# A minibinder on the helical face of a Fusibacter J domain-containing protein

The binder covered a mostly helical surface of a J domain-containing protein from Fusibacter. Charged side chains lay at one end, aromatic rings lined the middle, and a loop bearing leucines and a proline closed the other end.

Target sequence: MNKMELVKKLRQLKKQEIAIRFNYRPRPEGMALVWDQFFSADQRSNQVAYPLTALIDMSHEDRKEVFICYFFAVYHQHYKENGLPLTQLFDPVHLEALGLVAPVTEAQIKKRFKDLAKVHHPDKGGNSSIFVEILEAYEKLKEKF

Starting binder, 79 residues: MLERILRELFSYFPEYIKLKTTESDDEVELRIDFRFSEKVARPFIRLLRHILENSGLDYSVTVERLSERSFRFIVRIRR

Here is the predicted structure of the unmutated complex.
Amino acid sequence: MNKMELVKKLRQLKKQEIAIRFNYRPRPEGMALVWDQFFSADQRSNQVAYPLTALIDMSHEDRKEVFICYFFAVYHQHYKENGLPLTQLFDPVHLEALGLVAPVTEAQIKKRFKDLAKVHHPDKGGNSSIFVEILEAYEKLKEKF
Amino acid sequence: MLERILRELFSYFPEYIKLKTTESDDEVELRIDFRFSEKVARPFIRLLRHILENSGLDYSVTVERLSERSFRFIVRIRR
Repeated sequence: MNKMELVKKLRQLKKQEIAIRFNYRPRPEGMALVWDQFFSADQRSNQVAYPLTALIDMSHEDRKEVFICYFFAVYHQHYKENGLPLTQLFDPVHLEALGLVAPVTEAQIKKRFKDLAKVHHPDKGGNSSIFVEILEAYEKLKEKF
Repeated sequence: MLERILRELFSYFPEYIKLKTTESDDEVELRIDFRFSEKVARPFIRLLRHILENSGLDYSVTVERLSERSFRFIVRIRR
């Protein structure tokens, strides 16, 4: 992998970390990235775990393992900051009515409801009792949005 | 729940990490076949322990090194 391709990859990884930890929002002031401990795009920096010169000299397999170490470190940091999705506010009974199992996001619940509503909507010949059940479950879940 | 979190994480590495779940009346067993070196296994086990410690589950973890780039993690969760 040449230097230009590697720098592009490192910048992509940084964007991915920001997306994971901050939901595509700019990182808060003073909040360090795991990326900053692992990498630098500046060839002159040696104050990171994997300087650019070290990454260039690695085999493909070793470089892949470095990126995977970074991936696990990012998710570890994410869970330390945000907790596990195990503390979902959504009632499992209502999730089950939509065919969902925790952990789930608001977006996943909304999408599932829309898909089910298309199939079961009374205006399209769907079963009205199933539609009412799905709607009631969705309304209960929505109380926690 | 734990299985769902792990499956999401492992979906990035389908050729390298395999997850099998076995359930009984009193125990759930998760077998994780992990085809990376010890360098990768260390941050993985730290992440796995963080998830387990914060799950509220009664668990045990067995780690077996099968080769230089092959590990088996067995997580047993008491019901």

Every structure, gain, loss and neutral result described here was estimated by computation, not measured. Each variant was built on the best design so far, called the template, and compared with it. Replaced residues always belong to the binder, and the residues they touched belong to the target.

## 1. F36L

Binder Phe36 sat in a loop against target Ile68. With leucine there, the modelled interface improved, and the variant became the template. Leu36 reached both Ile68 and Glu65, while binder Tyr16 also gained Ile68 and binder Lys39 lost Cys69. The smaller, branched side chain probably fitted this edge more closely.

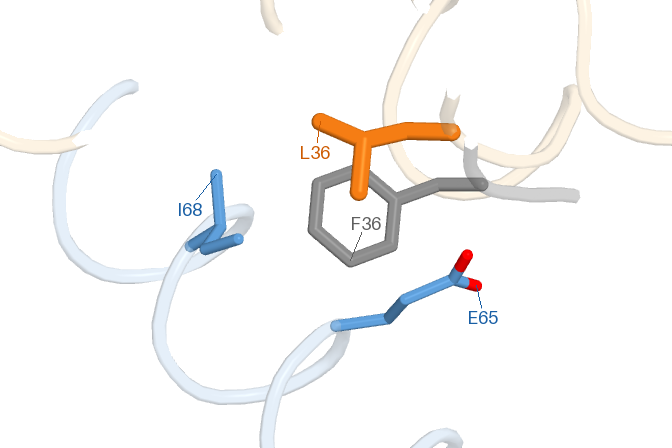
F36L beside target Glu65 and Ile68, with the old side chain gray, the new one orange and target residues blue. Throughout, dashed lines are the polar contacts of just the one model drawn; the discussion ignores those that don't recur across predictions.

## 2. L9V, F13L, V40D and F44L

Leu9 touched Phe71 and Tyr75; Phe13 touched Ile68, Phe71 and Phe72; Val40 met Glu65, Ile68, Cys69 and Phe72; and Phe44 met Phe72. Predicted binding was greatly reduced, and no reliable complex emerged. Shrinking three hydrophobic side chains while burying a carboxylate near Glu65 plausibly undid the central packing.

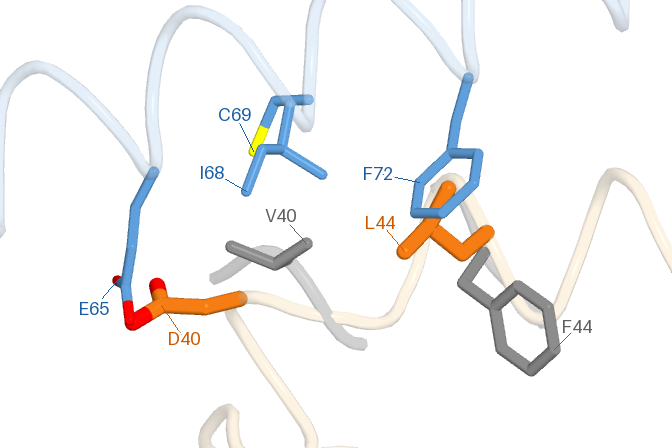
V40D and F44L on the template's pose, with target Glu65, Ile68, Cys69 and Phe72.

## 3. L2S, R4I, L9F and E15I

Leu2 had no stable partner, Arg4 hydrogen-bonded to the Leu86 backbone, Leu9 lay on Phe71 and Tyr75, and Glu15 paired with Lys64. The modelled interface deteriorated sharply, leaving the binder's placement uncertain. Crowding by the new ring and the loss of two polar links may have contributed.

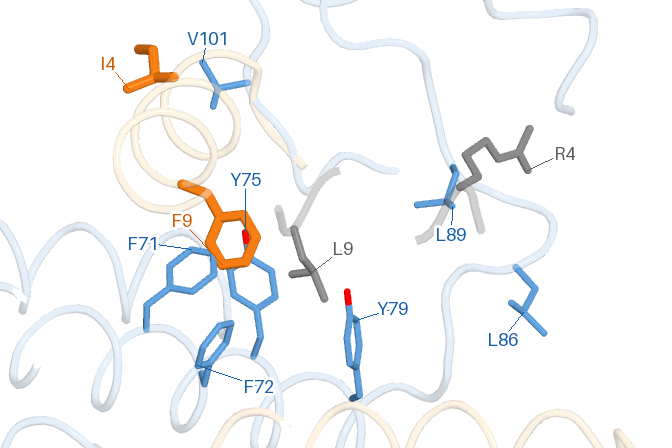
L9F and R4I on the template's pose, with target Phe71, Tyr75 and Leu86.

## 4. R4V

Here Arg4, the helix 1 residue bonded to the Leu86 backbone, was replaced alone. Predicted binding was essentially unchanged, and the template stayed. Val4 only grazed Thr87, and binder Met1 picked up Gln88. The hydrogen bond appeared dispensable.

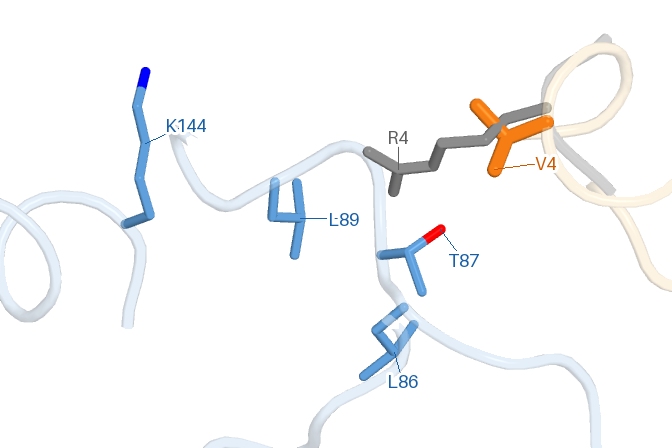
R4V near target Leu86 and Thr87.

## 5. M1S, R46S, H50V and F73S

Met1 brushed Leu86, Arg46 brushed His76, and His50 rested on His76, Tyr79 and Lys80; Phe73, in a strand, had no lasting contact. The set was predicted to weaken binding severely and gave no dependable pose. Valine may have been too short, or losing Phe73 may have loosened the binder's fold.

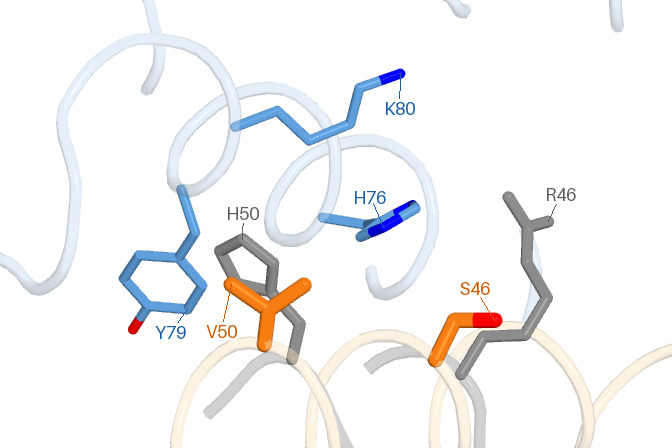
H50V and R46S beside target His76, Tyr79 and Lys80.

## 6. F13L, E15Q, S37E and S55P

Phe13 covered Ile68, Phe71 and Phe72, Glu15 paired with Lys64, Ser37 hydrogen-bonded to Glu65, and Ser55 skimmed Leu84. Predicted binding fell steeply, with no trustworthy arrangement of the chains. Possible causes included the lost ring, repulsion between binder Glu37 and target Glu65, and proline distorting helix 2.

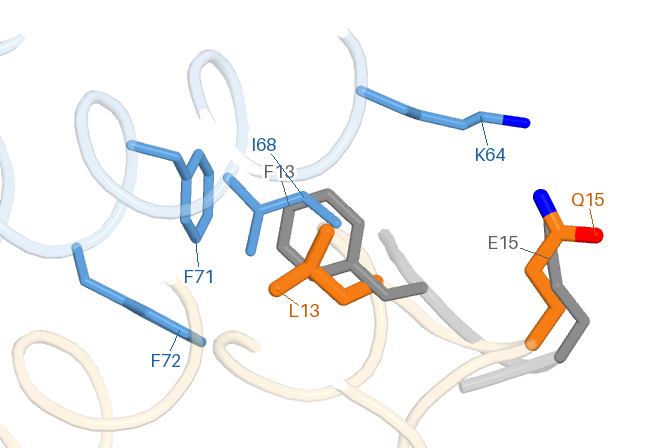
F13L and E15Q on the template's pose, with target Lys64, Ile68, Phe71 and Phe72.

## 7. R4Q, Y12Q and I17L

Arg4 bonded to the Leu86 backbone, Tyr12 lay against Phe71, and Ile17 scarcely reached Phe72. Together the replacements were predicted to strengthen binding, and all three entered the template. Gln4 had no regular partner, Gln12 kept Phe71, and Leu17 remained marginal, while binder Phe13 exchanged Phe72 for Lys64. These contacts did not explain the gain.

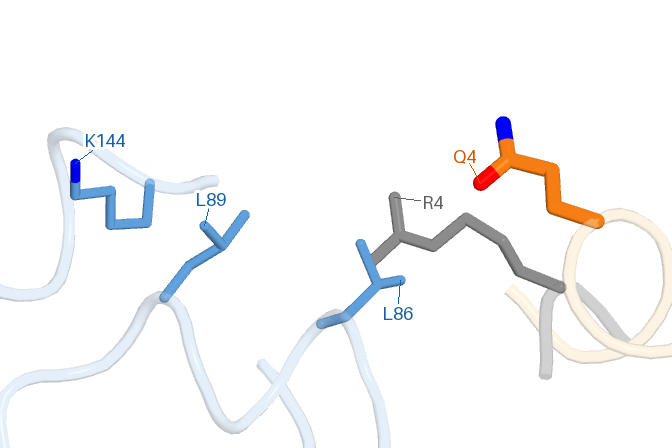
R4Q near target Leu86 and Leu89.

## 8. E15D

In this template, the loop residue Glu15 had no persistent target contact. Shortening it reduced predicted binding. Asp15 also lacked a partner, but binder Phe13 lost Lys64 and binder Leu36 lost Glu65, while binder Gln12 gained a hydrogen bond to Tyr75. The effect was probably indirect, perhaps through the loop's shape.

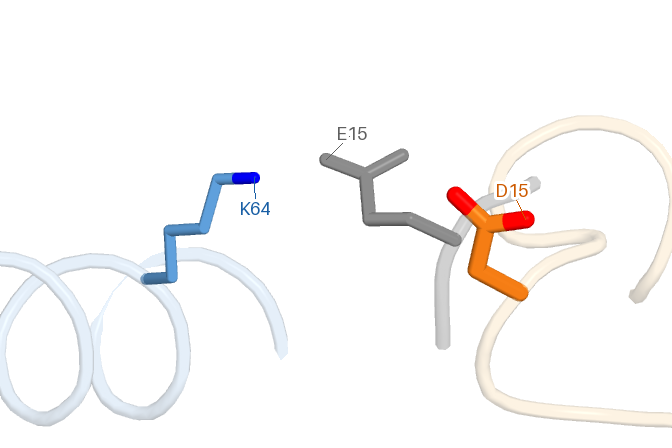
E15D near target Lys64.

## 9. I5L, L9Y and R46K

Ile5 rested on Tyr79 and Pro85, Leu9 on Phe71 and Tyr75, and Arg46 lightly on His76. The modelled interface deteriorated markedly. Leu5 merely grazed Leu84, Tyr9 lay on Tyr75 and Tyr79, and Lys46 still brushed His76. Binder Gln12 also lost Phe71, suggesting that helix 1 had shifted out of its seat.

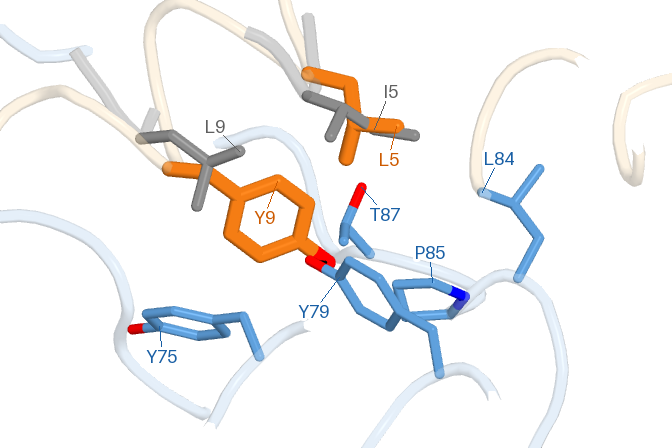
L9Y and I5L, with the template overlaid on the new pose, near target Tyr75, Tyr79 and Pro85.

## 10. L36I, V40M and L47W

Leu36 touched Glu65 and Ile68, Val40 touched those plus Cys69 and Phe72, and Leu47 sat among Phe72, Tyr75, His76 and Tyr79. A large drop in predicted binding followed, and the pose could not be settled. Methionine and tryptophan probably overfilled closely enclosed sites on helix 2.

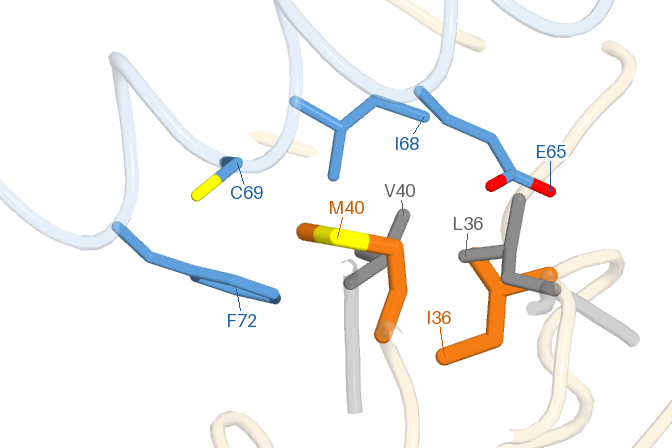
V40M and L36I beside target Glu65, Ile68, Cys69 and Phe72.

## 11. E8F, P43A, H50L and N54K

Glu8 had no steady partner, Pro43 met Cys69, His50 lay on His76, Tyr79 and Lys80, and Asn54 just reached Leu84. Predicted binding improved, and this variant became the template. Phe8 engaged Tyr75, Leu89, Pro92 and Ala102; Ala43 added Phe72; Leu50 kept histidine's partners; and Lys54 lay along Tyr79, Lys80 and Leu84. Broader nonpolar coverage was the likely reason, though no single replacement could be credited.

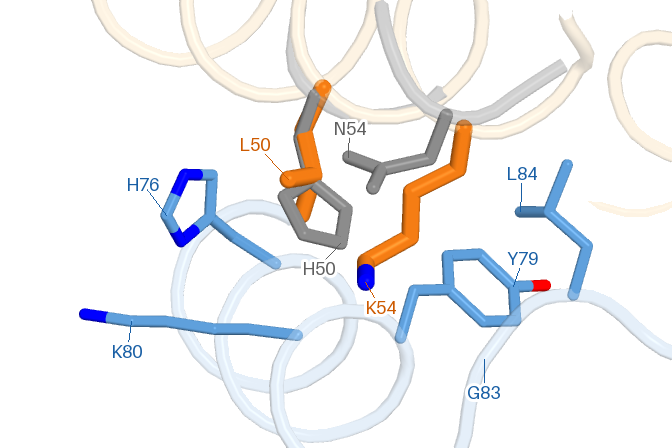
H50L and N54K, with the previous template overlaid on the new pose, near target His76, Tyr79, Lys80 and Leu84.

## 12. F8W, S11T, Y16W and R46Y

Phe8 occupied the patch of Tyr75, Leu89, Pro92 and Ala102. Ser11 skimmed Pro92, Tyr16 hydrogen-bonded to Lys64 and covered it and Ile68, and Arg46 met His76. The combination was predicted to weaken binding. Trp8 gained Phe71 but lost Leu89 and Pro92, Thr11 met Pro92, Trp16 hardly reached its partners, and Tyr46 kept His76. The bulkier rings apparently fitted less well.

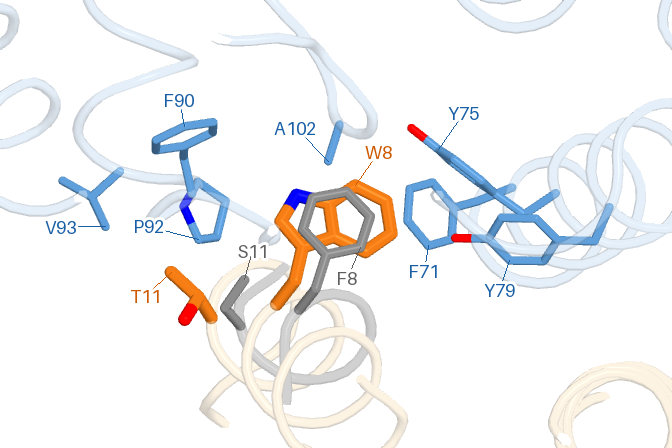
F8W and S11T near target Phe71, Tyr75, Pro92 and Ala102.

## 13. F8Y, F34W and L47V

Phe8 lay on Tyr75, Leu89, Pro92 and Ala102, Phe34 on Phe72, and Leu47 on Phe72, Tyr75, His76 and Tyr79. The modelled interface deteriorated. Tyr8 hydrogen-bonded to Tyr75 and the Ala102 backbone but lost Leu89, Trp34 kept Phe72, and Val47 lost both tyrosines. The new bonds seemingly could not offset the thinner packing.

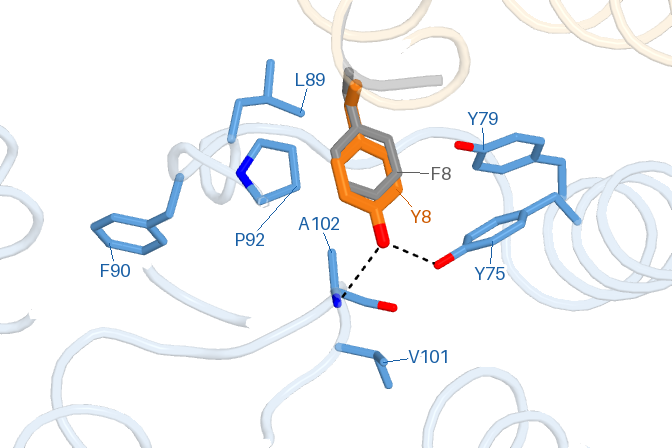
F8Y near target Tyr75, Leu89, Pro92 and Ala102.

## 14. I5V, F44Q, L50M and K54V

Ile5 touched Tyr79, Leu84 and Pro85, Phe44 touched Phe72, and Leu50 and Lys54 shared Tyr79 and Lys80. Predicted binding was much reduced, and no convincing complex formed. A polar glutamine in place of the ring against Phe72 was one plausible cause.

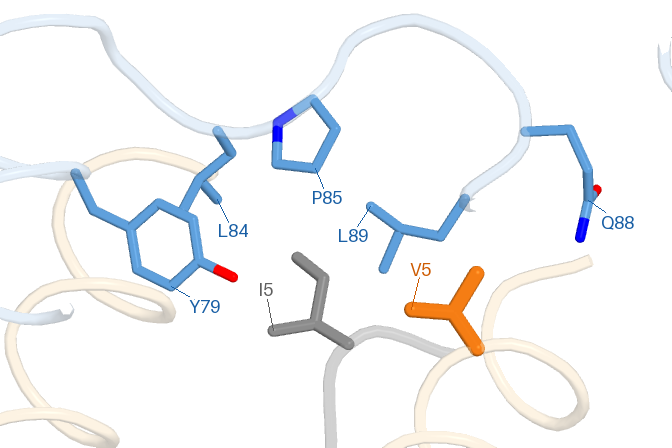
I5V on the template's pose, with target Tyr79, Leu84 and Pro85.

## 15. L9M, L36M and L47Y

These leucines faced the target's central helix: Leu9 at Phe71 and Tyr75, Leu36 at Glu65 and Ile68, and Leu47 at Phe72, Tyr75, His76 and Tyr79. Their replacement was predicted to weaken binding drastically, leaving the docking unresolved. As in variant 10, a large ring at binder position 47 may have lacked room.

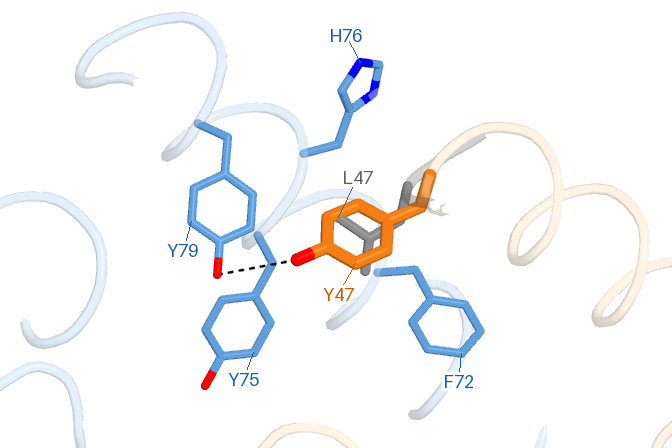
L47Y among target Phe72, Tyr75, His76 and Tyr79.

## 16. L9H, S37K and L47M

Leu9 met Phe71 and Tyr75, Ser37 hydrogen-bonded to Glu65, and Leu47 filled its aromatic site. The modelled interface held about level, so the template was retained. His9 lay on Tyr75 and Tyr79, hydrogen-bonding to the latter, and Lys37 rested on Glu65. Met47 kept all of leucine's partners, probably because it is flexible and similar in size.

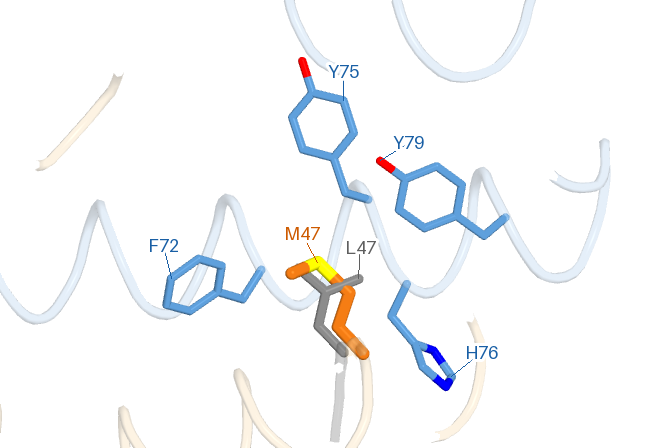
L47M among target Phe72, Tyr75, His76 and Tyr79.

## 17. S11V, S37K, K54A and R69N

Ser11 grazed Pro92, Ser37 bonded to Glu65, Lys54 covered Tyr79, Lys80 and Leu84, and Arg69 formed salt bridges with Asp62 and Glu65. Predicted binding was reduced. Val11 met Pro92 and Lys37 paired with Asp62, but Ala54 kept only Leu84 and Asn69 had no stable contact. Losing the two long side chains likely outweighed the additions.

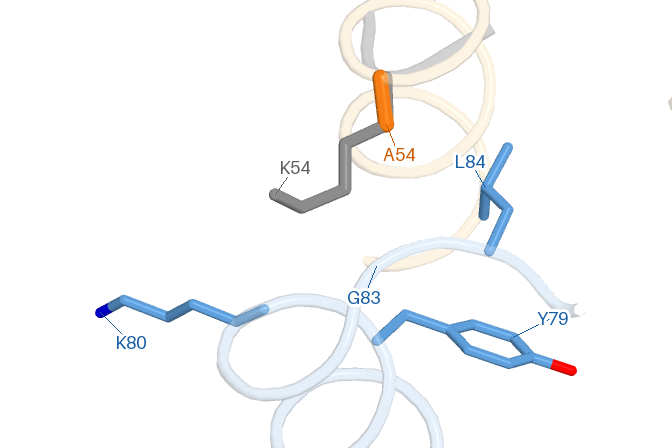
K54A near target Tyr79, Lys80 and Leu84.

## 18. M1F, Y16Q, A43W and K54Q

Met1 touched Pro85 and Leu86; Tyr16, Lys64 and Ile68; Ala43, Cys69 and Phe72; and Lys54, Tyr79, Lys80 and Leu84. The modelled interface deteriorated badly. Phe1 moved to Leu84, Gln16 only skimmed Lys64, Trp43 added target Phe38 and Ala73, and Gln54 bonded to the backbones of Tyr79 and Leu84. Despite its extra contacts, tryptophan may have wedged the chains apart.

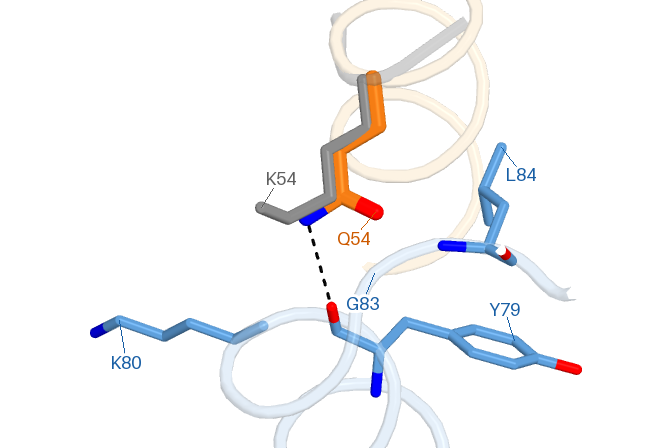
K54Q near target Tyr79, Lys80, Gly83 and Leu84.

## 19. M1S, I5V and L9I

Met1 lay on Pro85 and Leu86, Ile5 on Tyr79, Leu84 and Pro85, and Leu9 on Phe71 and Tyr75. Predicted binding stayed about the same, as did the template. Ser1 made a backbone hydrogen bond with Pro85, Val5 kept isoleucine's partners, and Ile9 only brushed Phe72. Binder Phe13 regained Phe72, perhaps compensating.

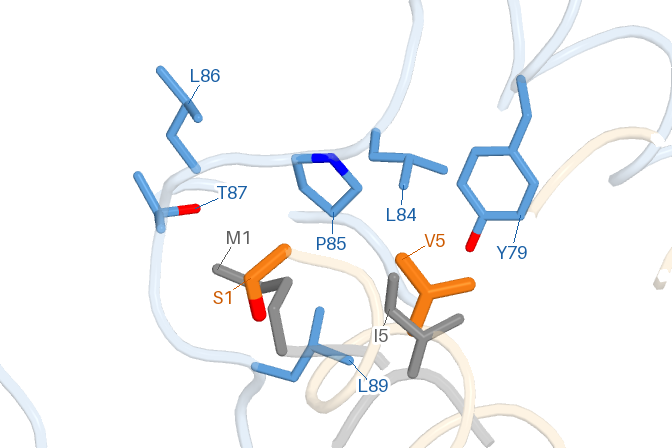
I5V and M1S near target Tyr79, Leu84, Pro85 and Leu86.

## The resulting design and the target's preferences

Variant 11 was the best overall, carrying R4Q, E8F, Y12Q, I17L, F36L, P43A, H50L and N54K. Its interface was confidently modelled, and its predicted binding was far better than the starting binder's.

Final sequence: MLEQILRFLFSQFPEYLKLKTTESDDEVELRIDFRLSEKVARAFIRLLRLILEKSGLDYSVTVERLSERSFRFIVRIRR

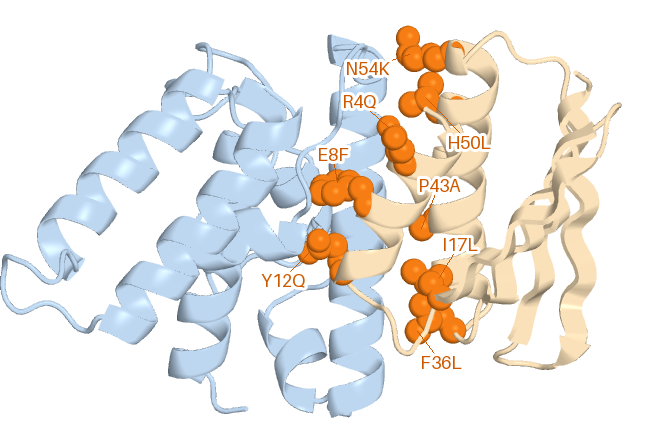
The final complex, with the target pale blue, the binder pale orange and side chains that differ from the start as orange spheres.

The predictions favored closely fitted hydrophobic side chains along the target's helix from Ile68 to Tyr79. On the binder, this meant leucine at 36, compact residues at 40 and 43, phenylalanine at 13 and 44, and leucine or methionine at 47. Toward the target's loops, they favored phenylalanine at binder position 8, isoleucine or valine at 5, leucine at 50 and a long side chain such as lysine at 54. At the charged end, binder Tyr16 and Glu15 met target Lys64, while binder Ser37 and Arg69 served the acidic patch of Asp62 and Glu65.

Predicted losses accompanied large rings at binder positions 9, 43 and 47, charge or extra length at 40, removal of the rings at 13, 16 and 44, and aspartate at 15. Most of these preferences were inferred from combined replacements, and only those at 15 and 36 were isolated. Overall, the models favored side chains that matched the available space over ones that merely added bulk or hydrogen bonds.